The target is a bacterial DUF427 domain-containing protein.

Target sequence: MTSSGHRITIEPADGPVRVVRDGEPVARTDRALALRETGCRVRLYLPPEDVRTDLLVPSERHTYCPFKGTASYWSLPGRPDAVWAYPDPKPEVASIAGYFCFYDEDED

Starting minibinder: QKIDYKKILNKLFESENLKLELSKKGRQEIIDFFEKQDKEFGKEFGYNVLIVLIDIVIQRDFLSEEELKNYIKAFFKKMYKEKYGKPPDEKFFQ

Predicted starting complex, target first:
């Protein structure tokens, strides 16, 4: 049973996605997933094989979302905790397992 | 041992990381929601929900005050169902 109108949908993004931070390319993919959550702006989740993981430094930060599961965080140079992923997400959002999501550049 | 929900929530509402501007009425409605739920669900449950919620709210980009309020209700109901295996009585979340 759906809870009180809250919904999550996940679909392929409308086109290629590039992530650039401080002029440095960080990711480029044709296979990003767009996660839409009621009341929130869309978030793009990128497959790890299309992300420059050599730039990512693991963080001790973890957060729990009852809809998605536990997120782990990574830092980019000069941008602490700017990247997150759900390595073992809840079944309803299983398709984003291990996919990276980036805060917008102006959010850092 | 009363949880000071007003103090905790006011810190969230005034946080620079929360991009959404909240009206005085909206802030009070959220405070009242958490204070009301202690009688039904006990202080420990409501506090635990708030602590988890704060981490999520700071990191979300909500479209409006109304969407934030709806998210808080959905979040609370989801955590309630996880803990108790059934949905809560809807009247307690109005």
């Amino acid at each position: 049973m759906t809870s009180s109108g809250h919904r999550i949908t996940i679909e392929p993004a409308d086109g290629p996605v590039r992530v650039v931070r401080d002029g440095e390319p960080v990711a480029r993919t044709d296979r990003a997933l767009a996660l839409r959550e009621t009341g929130c702006r869309v978030r793009l989740y990128l497959p790890p094989e299309d992300v420059r993981t050599d730039l990512l430094v693991p963080s001790e930060r973890h957060t729990y979302c009852p809809f998605k599961g536990t997120a782990s965080y990574w830092s980019l140079p000069g941008r602490p905790d700017a990247v997150w992923a759900y390595p073992d997400p809840k079944p309803e959002v299983a398709s984003i397992a291990g996919y990276f999501c980036f805060y917008d550049e102006d959010e850092d | 041992q009363k949880i000071d929900y007003k103090k905790i929530l006011n810190k969230l509402f005034e946080s620079e990381n929360l991009k959404l501007e909240l009206s005085k009425k909206g802030r009070q409605e959220i405070i009242d929601f958490f204070e009301k739920q202690d009688k039904e669900f006990g202080k420990e449950f409501g506090y635990n929900v708030l602590i988890v919620l704060i981490d999520i709210v700071i990191q979300r980009d909500f479209l409006s005050e109304e969407e934030l309020k709806n998210y808080i209700k959905a979040f609370f109901k989801k955590m309630y169902k996880e803990k108790y295996g059934k949905p809560p009585d809807e009247k307690f979340f109005q």

All structures and outcomes here were computed rather than measured, by predicting each complex and comparing the modelled interfaces.

The first round tried Lys19Asn, in a binder loop where the lysine formed a salt bridge with the target's Glu107. It came out far behind in the prediction. The model could not place the variant reliably, so the positive charge may help position the binder.

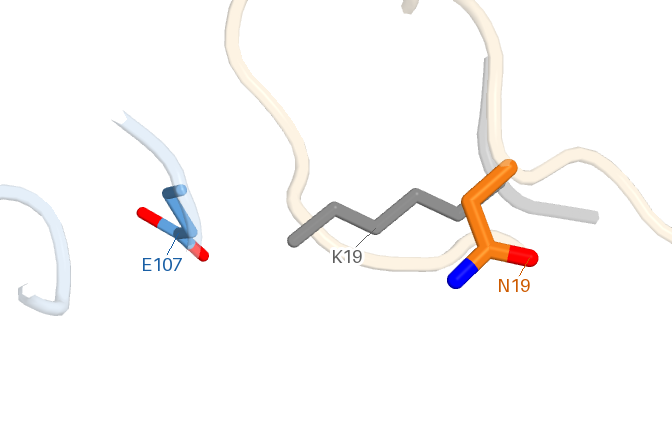
Lys19Asn overlaid on the parent pose near Glu107, with the old side chain gray, the new one orange and target residues blue. Throughout, dashed lines are the polar contacts of just the one model drawn; the discussion ignores those that don't recur across predictions.

Ile56Gln changed a helix 3 residue that rested against the target's Tyr64 and Cys65. The modelled interaction got much stronger, and this became the parent sequence. Glutamine kept both contacts and added hydrogen bonds to the target's Thr63, Tyr86 and Tyr64 backbone. Its amide probably satisfied polar groups that a hydrocarbon could not.

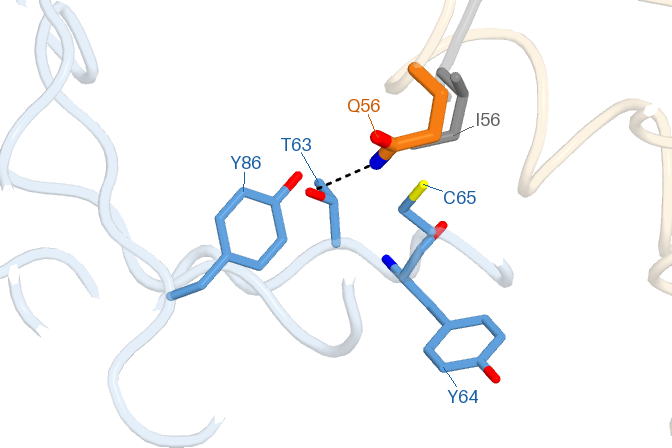
Ile56Gln with target residues Thr63, Tyr64, Cys65 and Tyr86.

Also in helix 3, Ile58Tyr replaced a side chain that only grazed the target's Arg43, Arg61 and Tyr103. The prediction hardly moved, and the parent sequence stayed. Tyrosine merely brushed Arg43 and Tyr103, apparently adding little.

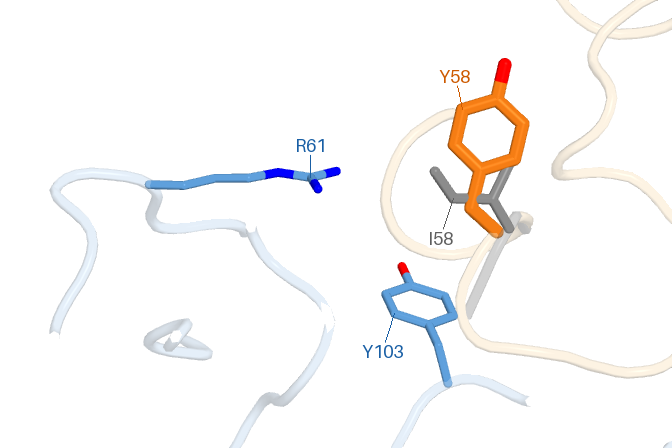
Ile58Tyr near the target's Arg61 and Tyr103.

Tyr71Ile removed a helix 4 ring that lay against the target's His6. This was computed to be highly unfavorable. Isoleucine met the target's Thr38 instead, and binder residues Lys19 and Asp55 lost salt bridges. A short, branched side chain may be a poor substitute for a ring beside histidine.

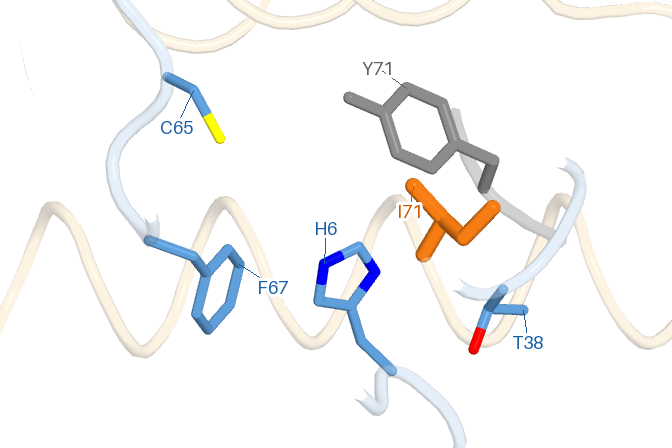
Tyr71Ile with the target's His6, Thr38 and Phe67.

The next round combined Gln56Phe, Gln59Phe and Asp61Gln. Gln56 held its hydrogen bonds around the target's Tyr64, while its helix 3 neighbor Gln59 bonded to the target's Arg43, Tyr73 and Tyr86. Asp61, in the following loop, paired with the target's Arg41.

The variant was a far poorer predicted binder. Its pose shifted, and neither phenylalanine kept the glutamines' hydrogen bonds. Gln61 still bonded to Arg41, without the salt bridge. Lost polar contacts are a plausible cause, though this round could not apportion the blame.

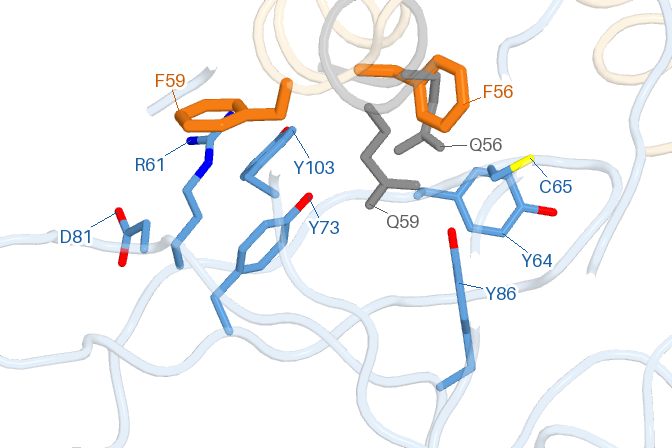
Gln56Phe and Gln59Phe near the target's Arg61, Cys65, Tyr73 and Tyr86.

Gln56Met came with Lys78Val and Met79Tyr, altering the same hydrogen-bonding glutamine and two helix 4 residues that together covered the target's Tyr64, Pro66 and Phe67. By the model, this design was much less likely to bind. No dependable pose emerged, so contacts cannot say which mutation mattered.

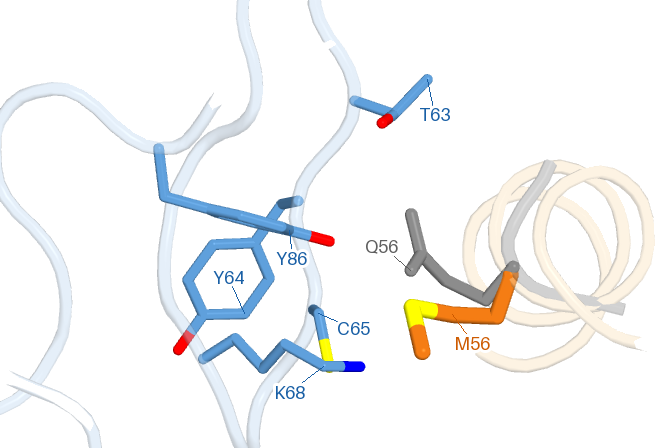
Gln56Met beside the target's Thr63, Tyr64 and Tyr86.

Glu82Ser shortened a helix 4 residue that hydrogen-bonded to the target's Tyr64 and formed a salt bridge with its Lys90. The modelled interaction weakened sharply. Serine found no lasting partner and the binder shifted, suggesting that this position needs glutamate's reach and charge.

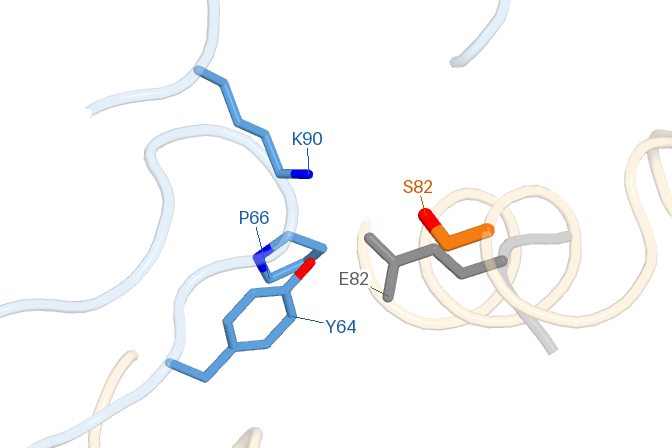
Glu82Ser with the target's Tyr64, Pro66 and Lys90.

Asp55Thr, Gln59Met and Phe62Ile were tried together. In helix 3, Asp55 paired with the target's Arg61 and Gln59 bonded to its tyrosines, while loop residue Phe62 touched its Cys40 and Arg41. The trio fell far behind in the prediction, with no trustworthy placement. Losing both a charge and an amide may have contributed.

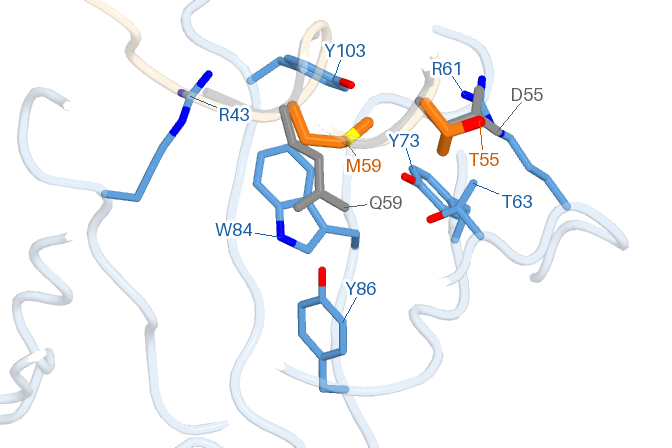
Asp55Thr and Gln59Met overlaid on the parent pose near the target's Arg61, Thr63 and Tyr73.

Gln56Phe was then tested alone, removing the amide that bonded to the target's Thr63, Tyr64 and Tyr86. It was computed to be strongly unfavorable. The ring scarcely reached the target's Cys65, and the binder's Gln59 lost its bonds to target residues Arg43 and Tyr73. With isoleucine also trailing glutamine, this site appears to reward hydrogen bonding over hydrophobic bulk.

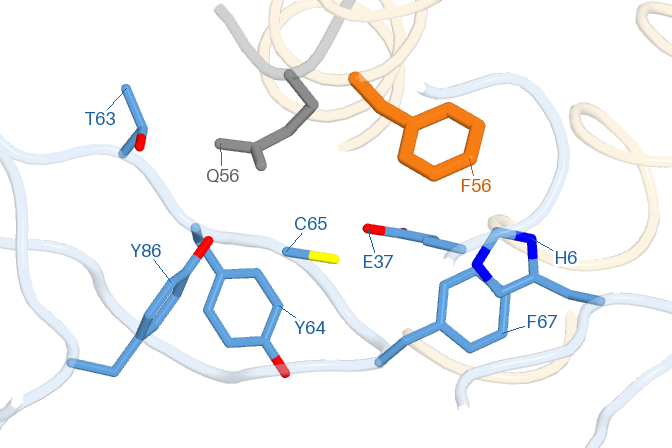
Gln56Phe among the target's Thr63, Tyr64, Cys65 and Tyr86.

Gln59Ser, Asp61Thr and Phe62Ser put small hydroxyl side chains where the binder had met the target's Tyr73, Trp84, Tyr86, Arg41 and Cys40. Binding became far less likely, by the model, and the Ile56Gln design remained the parent sequence. The pose was uncertain, perhaps because these side chains could not span the gap.

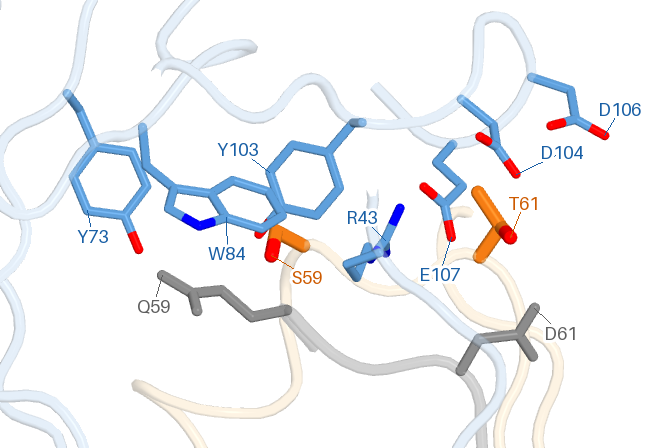
Gln59Ser and Asp61Thr overlaid on the parent pose near the target's Arg43, Tyr73 and Trp84.

Ile58Tyr returned alongside two helix 4 mutations, Glu67Asp and Phe75Leu. Ile58 had made only glancing contact, while Glu67 lay against the target's Gly39 and Phe75 against its Pro66. The combination came out ahead in the prediction and became the parent sequence.

This time Tyr58 nestled against the target's Arg61, Tyr73, Trp84 and Tyr103 and hydrogen-bonded to its Asp81 backbone. Asp67 and Leu75 kept their predecessors' partners, although Gln56 lost its bond to the target's Thr63. Since Ile58Tyr alone had been neutral, the smaller helix 4 residues may have let the ring settle in, but no single mutation can take the credit.

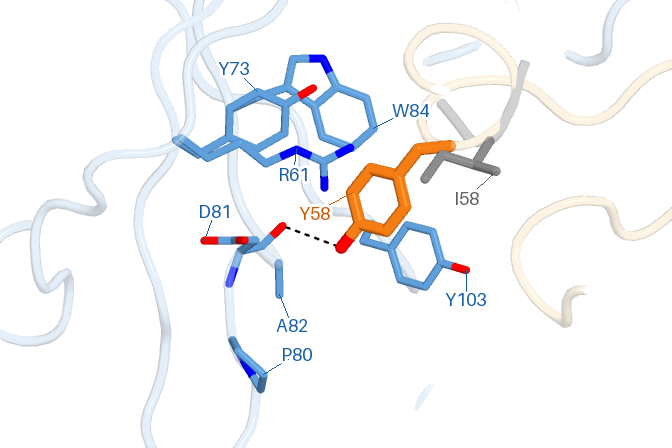
Ile58Tyr with the target's Arg61, Tyr73, Asp81, Trp84 and Tyr103.

Leu63Phe enlarged a loop residue that lay along the target's Gly39, Cys40 and Arg41, with a backbone hydrogen bond to Gly39. Predicted binding was about the same, so leucine stayed. Phenylalanine reproduced those contacts, and its extra bulk seemed to offer nothing more.

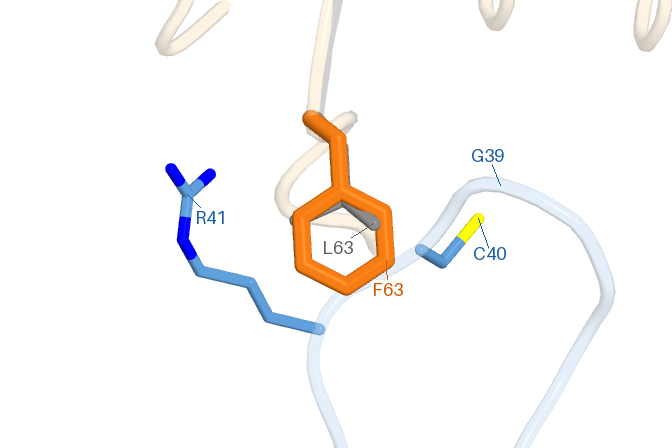
Leu63Phe beside the target's Gly39, Cys40 and Arg41.

Asp67Asn neutralized the residue resting on the target's Gly39. The model rated it level with the parent sequence, which was retained. Asparagine made the same contact, suggesting that charge matters little here.

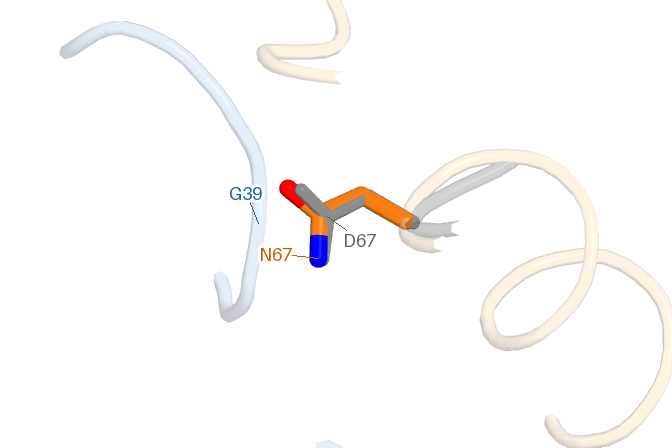
Asp67Asn next to the target's Gly39.

Another round joined Glu16Phe, Leu63Ala and Asp67Tyr. Loop residue Glu16 had skimmed the target's Tyr103, and the other two both touched its Gly39. The result was a poorer predicted binder. Phe16 remained peripheral and Tyr67 added contact with the target's Thr38, but Ala63 kept only the backbone bond. Lost packing at position 63 is a likely cause, though it was not isolated.

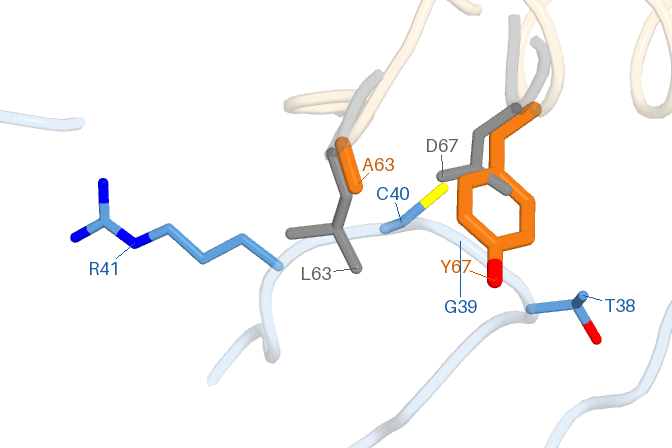
Leu63Ala and Asp67Tyr along the target's Thr38, Gly39, Cys40 and Arg41.

Glu16Gln, Asp55Pro and Lys78Tyr changed the residues that respectively skimmed the target's Tyr103, paired with its Arg61, and leaned on its Pro66 and Phe67. The modelled interaction got weaker. Tyr78 gained hydrogen bonds to the target's Lys90 and Pro66 backbone, but the Arg61 salt bridge disappeared. That loss, along with proline's tendency to disturb helices, may have outweighed the gains.

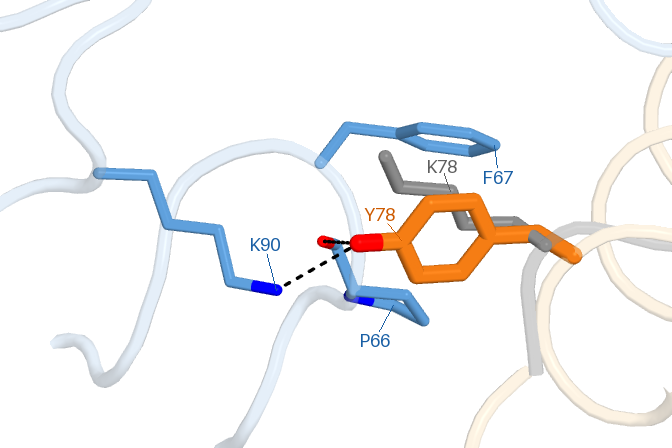
Lys78Tyr with the target's Pro66, Phe67 and Lys90.

Leu63Tyr revisited the leucine lying along the target's Gly39, Cys40 and Arg41. It made no appreciable difference to the prediction and was not kept. Like phenylalanine, tyrosine preserved the contacts, so several large side chains appear to serve.

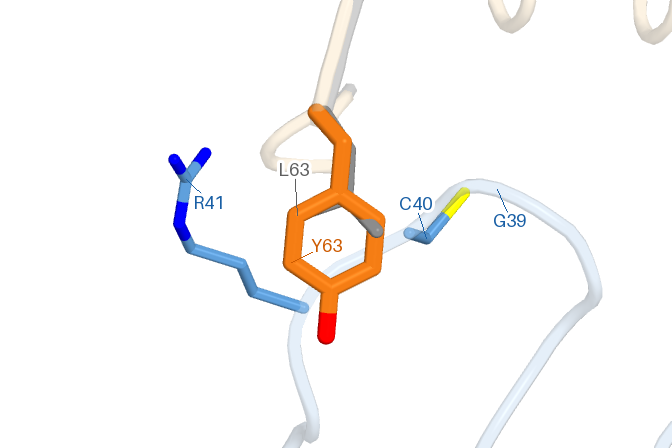
Leu63Tyr against the target's Gly39, Cys40 and Arg41.

Gln59Tyr replaced the amide that now bonded to the target's Tyr73, Trp84 and Tyr86. The mutation was computed to be very unfavorable. Tyrosine packed among the target's aromatic rings and bonded to its Arg61, but gave up the amide's bonds, and the binder's Tyr58 lost its hold on target residues Arg61, Tyr73 and Asp81. The adjacent tyrosines probably competed for the same space.

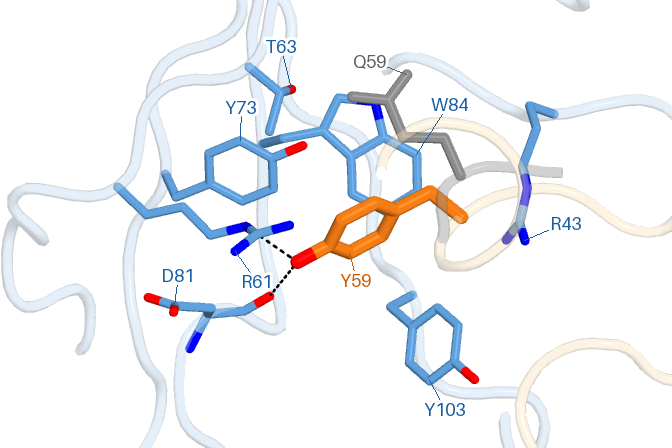
Gln59Tyr among the target's Arg61, Tyr73, Trp84 and Tyr103.

The best design overall carried Ile56Gln, Ile58Tyr, Glu67Asp and Phe75Leu. It was a far better predicted binder than the start, with a confidently modelled interface.

Its sequence: QKIDYKKILNKLFESENLKLELSKKGRQEIIDFFEKQDKEFGKEFGYNVLIVLIDQVYQRDFLSEEDLKNYIKALFKKMYKEKYGKPPDEKFFQ

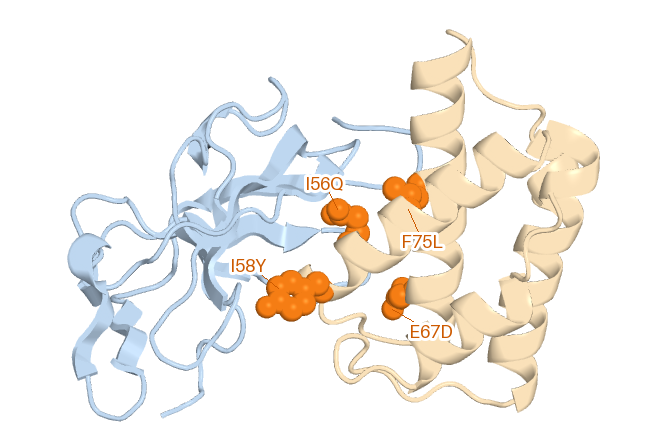
The whole complex, with the target pale blue, the binder pale orange and side chains that differ from the start as orange spheres.

Against this target, the predictions favor a polar center on the binder's helix 3: glutamine at 56 to bond with the target's Tyr64 backbone, and glutamine at 59 for its Tyr73, Trp84 and Tyr86. Tyrosine at 58 can cover the neighboring aromatic patch, though the gain appeared only together with Asp67 and Leu75.

Around that center, the model prefers a binder that keeps Lys19, Tyr71 against the target's His6, and Glu82 reaching its Tyr64 and Lys90. Combined mutations give less direct support for Asp55 opposite the target's Arg61 and for a large side chain at 63, where leucine, phenylalanine and tyrosine did equally well. Position 67 accepts aspartate or asparagine. The predictions argue against aromatic rings at 56 or 59, and against trading the long side chains at 19, 71 and 82 for shorter ones.